The target is a xylose isomerase-like TIM barrel domain-containing protein from Pseudomonadota.

Target sequence: MDAIRAVGGLDVYRLVHDTFHHHLAGEVELFPELTGLVHISGVEDAQAPLNSIRDGHRVLVGEADILGNAAQIERLLDSGYTGHLSFEPFAESVHALEDIPQAISASMAHLSQAVSQRH

Starting nanobody, numbered sequentially along the chain: QVQLQESGGGLVQAGGSLRLSCAASGSLSSMAVMGWYRQAPGKQREFVAISLGLLILRAGSVKGRFTISRDNAKNTVYLQMNSLEPEDTAVYYCNVYDRGRHYWGQGTQVTVSA

This is the structural model for those sequences.
Amino acid sequence: MDAIRAVGGLDVYRLVHDTFHHHLAGEVELFPELTGLVHISGVEDAQAPLNSIRDGHRVLVGEADILGNAAQIERLLDSGYTGHLSFEPFAESVHALEDIPQAISASMAHLSQAVSQRH
Amino acid sequence: QVQLQESGGGLVQAGGSLRLSCAASGSLSSMAVMGWYRQAPGKQREFVAISLGLLILRAGSVKGRFTISRDNAKNTVYLQMNSLEPEDTAVYYCNVYDRGRHYWGQGTQVTVSA
């Protein structure tokens, strides 16, 4: 925040909210009015210690997600965020999917249901 | 039931830009996934980008250069391609996934010259 304000460039510079990094860093504060892009991905290995989770664990968001994607997305949308939600899954299993549209549809169905239940 | 009409392909020099459009006729559900694949000669068809509502996914090779957007009133998906490279040369196919079924366009040729 302070660096953006110090350069006087809020209209030129926007934050990226990354749900993976937000959760793993233990962050709680959101900046929806400054957020220009949201990156989402899931982590479904509930047994992995948080400090051992890496980009290779990043999959699509599903029911077993441990990163709190639905809660983070709901809070951003409730605060007026209207931009894209860009999946950033680095796991090789996601890149090897045979039917990416079906997998994205399933992920979106899960996210829509989880967000609707919070309202 | 769903028919797709692609447009916007052509020949462009490296570094240039093109915008592809794909208009869907017929009834789409609110959960229709629309997007783009491409196939270069001698290669398998590969994923480029898809959109469902606010949700997008792009292939790593096009991230930062290609932008997918959608006009739901027109049932149309767009692919804005910037900083084109010769390796982007391919037939680009529109795809719609809706209610468990895939629909494909006929493809539009994109050729990027050095």

All structures and binding outcomes here are computational predictions, and none has been measured.

The first design combines p.Leu55Arg and p.Leu57Ile in the binder's CDR2. The starting nanobody has no reliable pose, so neither leucine has known partners. Predicted affinity falls. The variant cannot be placed reliably either, which leaves no contacts to explain the result.

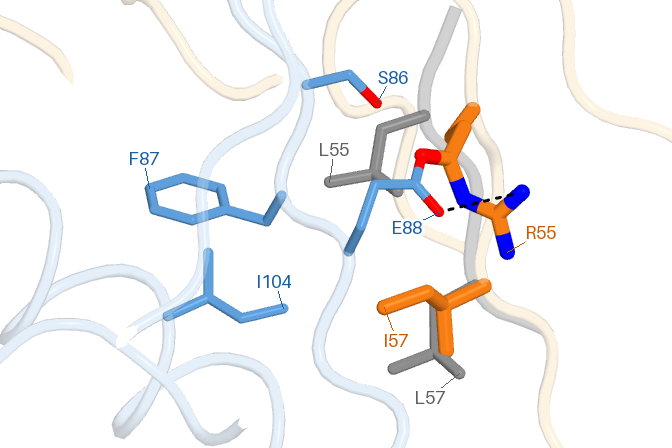
Overlay of p.Leu55Arg and p.Leu57Ile near target Ser86, Phe87, Glu88 and Ile104, with old side chains gray, new ones orange and target residues blue. These views use one predicted model apiece and draw its polar contacts as dashes; some don't hold up in repeat predictions, and the text doesn't count them.

Also in CDR2, p.Leu52Ile, p.Leu54Phe and p.Ile56Gln replace three aliphatic residues whose contacts are equally unknown. Together they are expected to hurt. The pose remains uncertain, and the starting sequence stays the current lead.

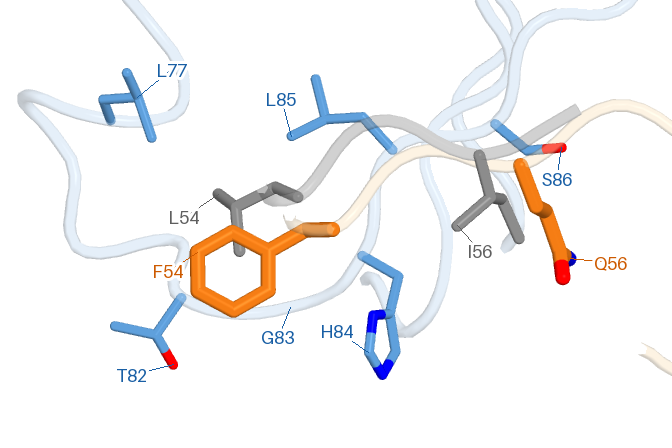
Replacements p.Leu54Phe and p.Ile56Gln near target Leu77 and Thr82 to Ser86.

In CDR3, p.Tyr97Asp exchanges an aromatic ring with no established partner for a short acid. The modelled interaction gets stronger, and this design becomes the current lead. A credible pose appears, with binder Asp97 against target Pro101. The acid also lies near target Asp99, where like charges should repel, so its contacts do not readily explain the gain.

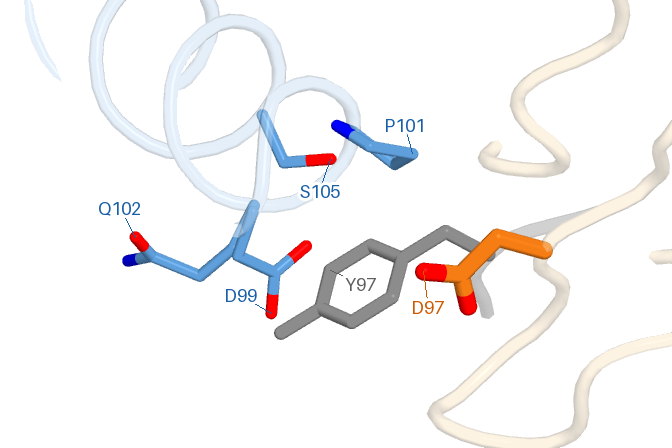
Replacement p.Tyr97Asp beside target Asp99, Pro101, Gln102 and Ser105.

The next design makes three CDR2 replacements: p.Gly53Asp, p.Leu54Ile and p.Arg58Phe. The glycine has no steady contact, the leucine rests on target Leu85 and shares a backbone hydrogen bond with it, and the arginine forms a salt bridge with target Glu88. The modelled interface improves, and all three are carried forward.

Binder Ile54 keeps the Leu85 contacts and adds target Leu77 and Val115. Binder Asp53 meets target Met108, while binder Phe58 gives up the salt bridge and only grazes target Ser86. Binder Met31 and Ile50 also gain contacts with target Met108 and Pro101, respectively. Broader hydrophobic packing may outweigh the lost charge pair, though no single replacement can be credited.

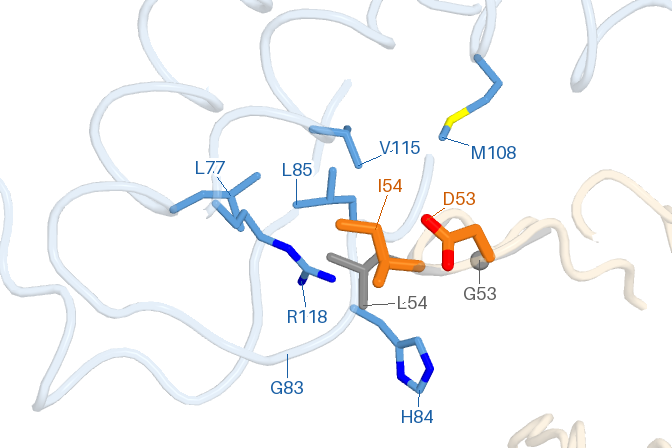
Replacements p.Leu54Ile and p.Gly53Asp among target Leu77, Leu85, Met108, Val115 and Arg118.

Three more replacements come together in p.Met31Arg, p.Leu55Gly and p.Ile56Val. The CDR1 methionine touches target Met108, and the leucine sits among target Leu85, Phe87, Ile104 and Met108. The isoleucine lies against target His84 and Ser86, its backbone hydrogen-bonded to target Leu85 and Phe87. Predicted affinity falls sharply, and the pose becomes unreliable. Removing the leucine side chain plausibly empties a hydrophobic site, but the added charge or the shorter valine could also contribute.

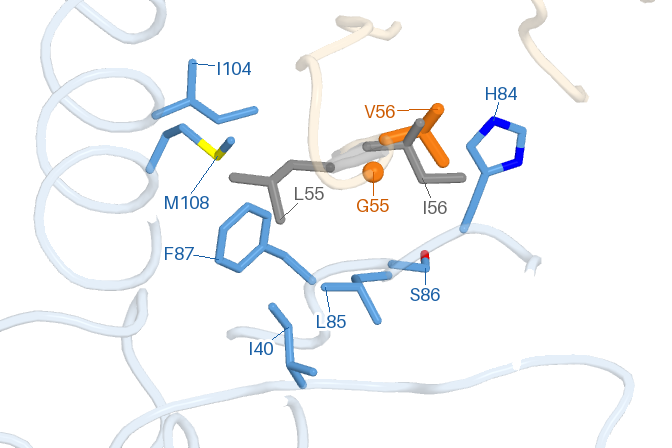
Replacements p.Ile56Val and p.Leu55Gly, overlaid on the lead's pose near target His84 to Phe87, Ile104 and Met108.

On its own, p.Leu55Phe puts a ring in place of the leucine that touches target Leu85, Phe87, Ile104 and Met108. It is predicted to impair binding. Binder Phe55 reaches target Ile40 and Leu111 but leaves Ile104, which binder Leu57 picks up. Binder Met31, Val33 and Ile50 lose their contacts with target Met108, Ile104 and Pro101, respectively. The ring seems to make room for itself at the expense of packing elsewhere.

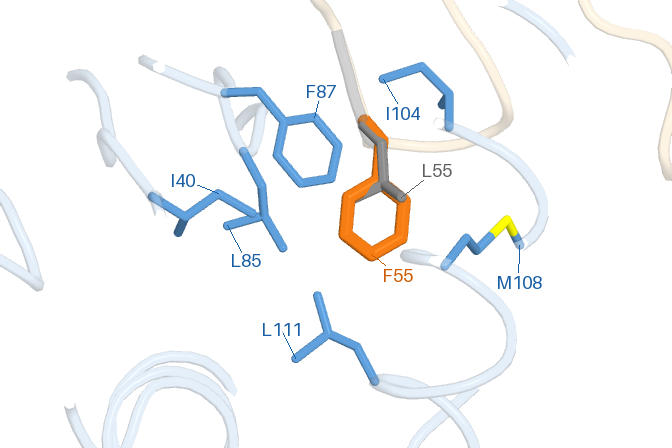
Replacement p.Leu55Phe among target Ile40, Leu85, Phe87, Ile104, Met108 and Leu111.

With p.Ile54Val, one carbon is trimmed from the side chain that contacts target Leu77, Leu85 and Val115. The modelled interaction gets weaker. Binder Val54 retains both its packing and its backbone bond with target Leu85, but is apparently too short to reach the other two.

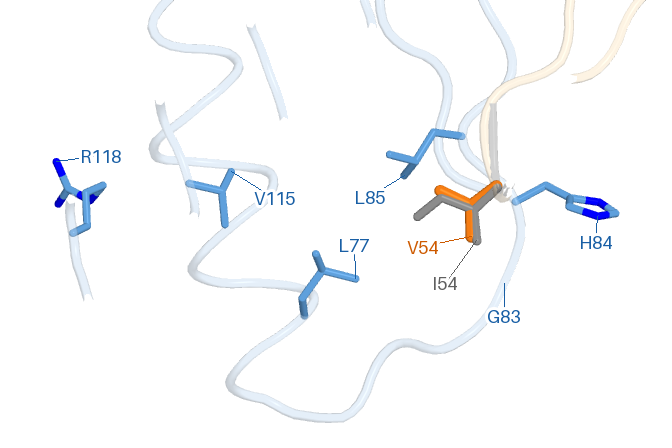
Replacement p.Ile54Val near target Leu77, Leu85 and Val115.

Another design pairs p.Ile54Arg, at that same hydrophobic cluster, with p.Asp97Tyr, which removes the acid beside target Asp99 and Pro101. The modelled interface deteriorates. Binder Arg54 keeps target Leu77 and Leu85 and hydrogen-bonds to the backbone of target Thr82, but loses Val115. Binder Tyr97 covers target Pro101, Gln102 and Ser105, and binder His102 engages target Asp99 and Pro101. Meanwhile binder Val33 and Leu55 release target Ile104, and binder Ile50 releases Pro101. A charge in the hydrophobic cluster is a plausible cost, although this pairing cannot establish it.

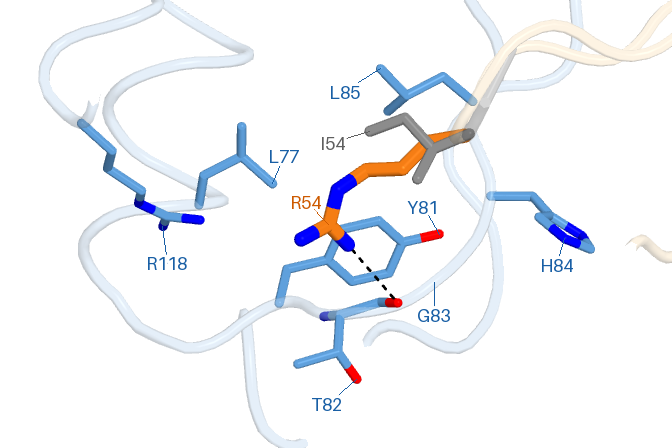
Replacement p.Ile54Arg near target Leu77, Thr82, Leu85 and Arg118.

In CDR2, p.Ile50Leu moves the branch point of a side chain lying on target Ile100, Pro101 and Ile104. Predicted affinity rises, making this the current lead. The leucine has the same three partners, and the differences appear elsewhere. Target Arg118 gains a salt bridge with binder Asp53 and a contact with binder Ile54. Binder Leu57 takes over target Ile104 from binder Val33 and Leu55, and binder Leu52 leaves target Ser105. The new shape probably lets the whole loop settle more favorably.

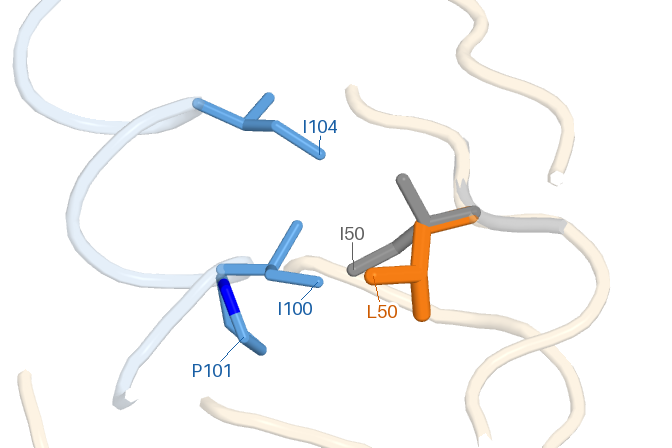
Replacement p.Ile50Leu against target Ile100, Pro101 and Ile104.

The following design carries p.Asp53Glu, p.Leu55His and p.His102Tyr. The aspartate touches target Met108 and pairs with target Arg118, the leucine contacts target Leu85, Phe87 and Met108, and the CDR3 histidine has no steady partner. The combination is expected to hurt badly, and it yields no dependable pose. A polar ring in the leucine's hydrophobic site is one suspect, but the three effects cannot be separated.

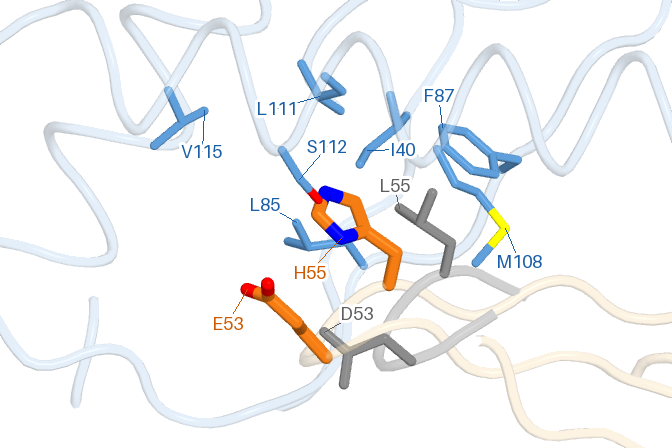
Replacements p.Leu55His and p.Asp53Glu near target Leu85, Phe87, Met108 and Val115.

Next, p.Met31Ile accompanies p.Asp97Tyr. The methionine rests on target Met108, and the aspartate on target Pro101, close to Asp99. The pair is predicted to improve binding and enters the current lead.

Binder Ile31 makes no steady contact. Binder Tyr97 again spans target Pro101, Gln102 and Ser105, while binder His102 hydrogen-bonds to target Asp99 and leans on Pro101. Broader coverage and relief of charge repulsion may both help. However, aspartate scored better in the starting sequence, and tyrosine did not rescue the Arg54 design, so its value appears to depend on the rest of the binder.

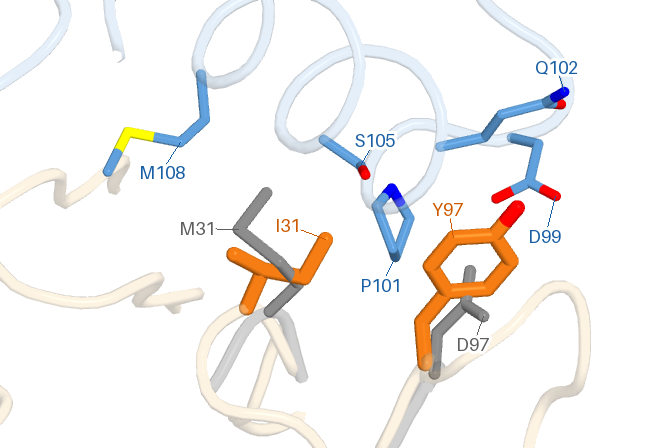
Replacements p.Asp97Tyr and p.Met31Ile near target Asp99, Pro101, Gln102, Ser105 and Met108.

A single replacement, p.His102Phe, alters the histidine that now contacts target Asp99 and Pro101. The modelled interaction gets much weaker, and the binder can no longer be placed with confidence. Phenylalanine offers a ring but cannot donate a side-chain hydrogen bond, which suggests that the link to Asp99 matters.

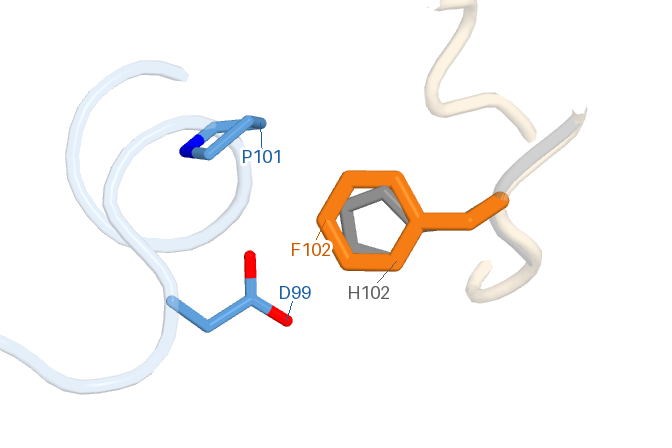
Replacement p.His102Phe, overlaid on the lead's pose beside target Asp99 and Pro101.

With p.Ile54Trp, a much larger residue replaces the isoleucine, which in the current lead touches target Leu77, His84, Leu85, Val115 and Arg118 and bonds to the Leu85 backbone. Predicted affinity falls steeply. Binder Trp54 contacts target Ile73, Leu77 and Val115, but the backbone bond is gone and the pose shifts. Binder Phe47 and Leu50 leave target Ile100, and new contacts elsewhere do not compensate. The indole is probably too bulky to fit while the backbones stay paired.

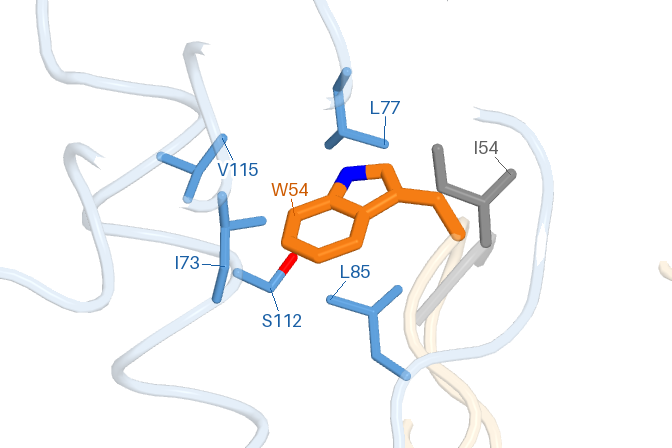
Overlay of p.Ile54Trp near target Ile73, Leu77, Leu85 and Val115.

A further design joins p.Val33Gln, p.Asp53Arg and p.Ile54Arg. The CDR1 valine touches target Pro101, the aspartate contacts target Met108 and Arg118, and the isoleucine fills the site around target Leu85. The modelled interface deteriorates severely. In a shifted pose, binder Gln33 hydrogen-bonds to target Ser105 and touches Met108, binder Arg53 only brushes target Ser112 and Ser116, and binder Arg54 retains just target Leu77. Both the salt bridge and the Leu85 backbone bond disappear. Two new positive charges near target Arg118 may be pushing the loop away.

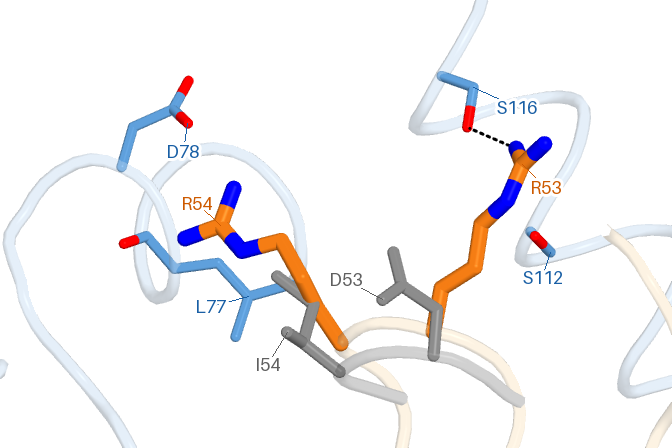
Overlay of p.Ile54Arg and p.Asp53Arg near target Leu77, Asp78, Ser112 and Ser116.

In CDR3, p.Asn95Val and p.Tyr97Gly replace an asparagine that skims target Pro101 and the tyrosine covering target Pro101, Gln102 and Ser105. They are predicted to impair binding greatly, and no reliable pose remains. Losing the ring is the likelier cause, since it makes more of the contact, though the valine is not tested alone.

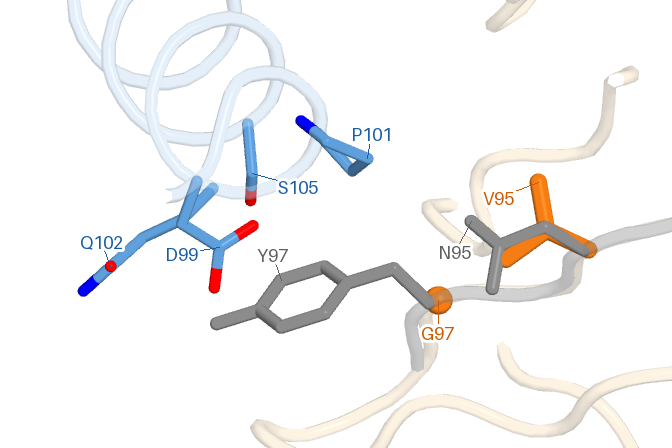
Replacements p.Tyr97Gly and p.Asn95Val, overlaid on the lead's pose near target Asp99, Pro101, Gln102 and Ser105.

The replacement p.Tyr97Leu offers those three tyrosine partners an aliphatic side chain. The modelled interaction gets far weaker. Binder Leu97 keeps target Pro101 and Gln102 but misses Ser105. In CDR2, binder Asp53 loses its salt bridge, and binder Ile54 loses target Leu77 and His84. In this lead, the tyrosine may help seat the entire binder.

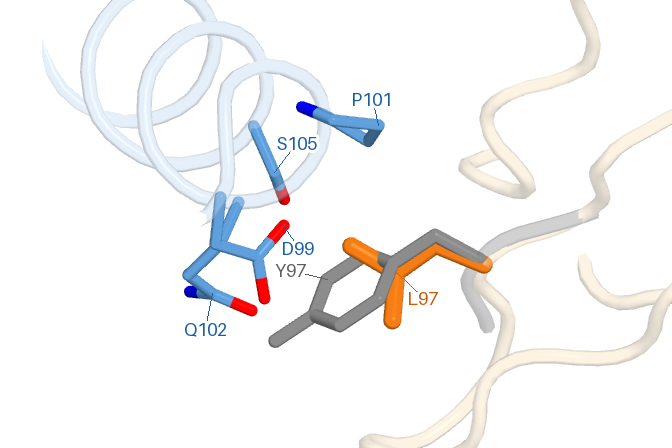
Replacement p.Tyr97Leu beside target Pro101, Gln102 and Ser105.

At the same position, p.Tyr97Val sets a smaller, branched residue against those partners. This is expected to hurt considerably. Binder Val97 reaches only target Pro101, and the same CDR2 contacts vanish. Hydrophobicity alone appears unable to stand in for the tyrosine's reach and flat shape.

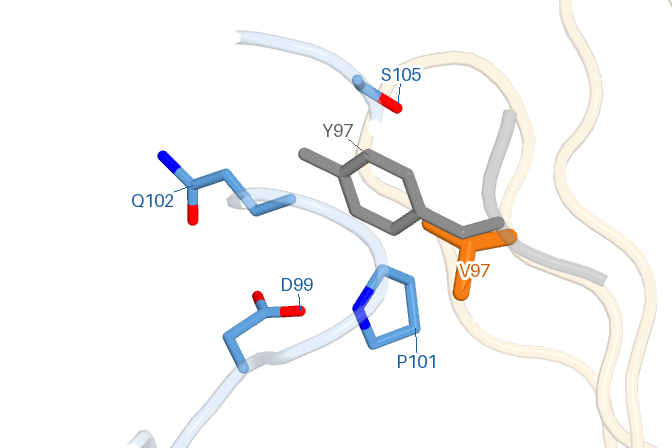
Replacement p.Tyr97Val beside target Pro101, Gln102 and Ser105.

Back in CDR2, p.Leu55Val comes with p.Ile56Phe. The leucine contacts target Leu85, Phe87 and Met108, while the isoleucine touches target His84 and Ser86 and makes the backbone bonds to Leu85 and Phe87. Predicted affinity falls a long way. Both new residues keep these partners, and binder Phe56 adds target Leu37. Yet binder Asp53 again loses its salt bridge, and binder Ile54 loses target Leu77 and His84. The altered side-chain sizes may tilt the loop, with either replacement responsible.

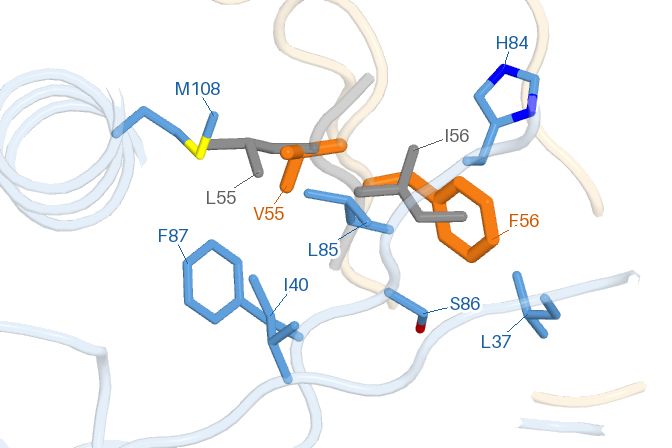
Replacements p.Ile56Phe and p.Leu55Val near target Leu37, His84 to Phe87 and Met108.

The best design overall carries p.Met31Ile, p.Ile50Leu, p.Gly53Asp, p.Leu54Ile and p.Arg58Phe, with the original Tyr97 restored. It has a confidently modelled interface and is predicted to bind far better than the starting nanobody.

Final sequence: QVQLQESGGGLVQAGGSLRLSCAASGSLSSIAVMGWYRQAPGKQREFVALSLDILILFAGSVKGRFTISRDNAKNTVYLQMNSLEPEDTAVYYCNVYDRGRHYWGQGTQVTVSA

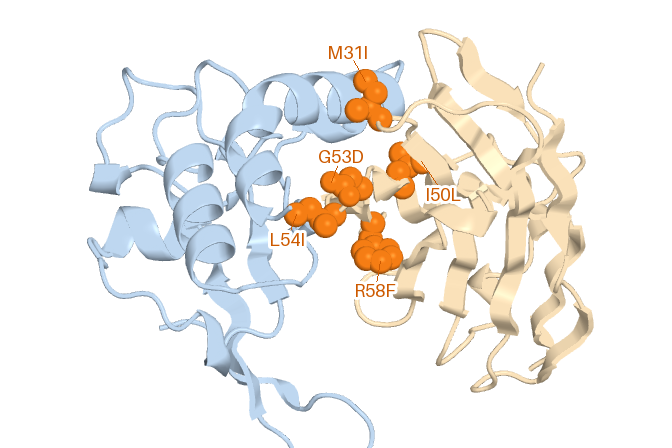
The final complex, with the target pale blue, the binder pale orange and side chains that differ from the start as orange spheres.

The predictions favor a CDR2 whose backbone at positions 54 and 56 pairs with target Leu85 and Phe87, surrounded by medium-sized aliphatic side chains. Isoleucine suits binder position 54, between target Leu77, Leu85 and Val115, and leucine suits position 55, against target Leu85, Phe87 and Met108. Binder Leu50, Leu52 and Leu57 share target Ile104, while binder Val33 and framework Phe47 cover target Pro101 and Ile100, respectively. With that core in place, the model prefers tyrosine at binder position 97 and a histidine at 102 that can hydrogen-bond to target Asp99. Salt bridges from binder Asp53 to target Arg118 and from binder Lys63 to target Glu88 complete the interface, though neither is tested alone.

The predictions argue against shrinking binder Ile54 or the final design's Tyr97, putting large rings at 54 or 55, and removing the hydrogen-bond donor at 102. Positive charges at 53 to 55 also look unfavorable, although they appear only in combined designs. An extra local contact is not expected to pay when it costs the backbone pairing or loosens packing elsewhere.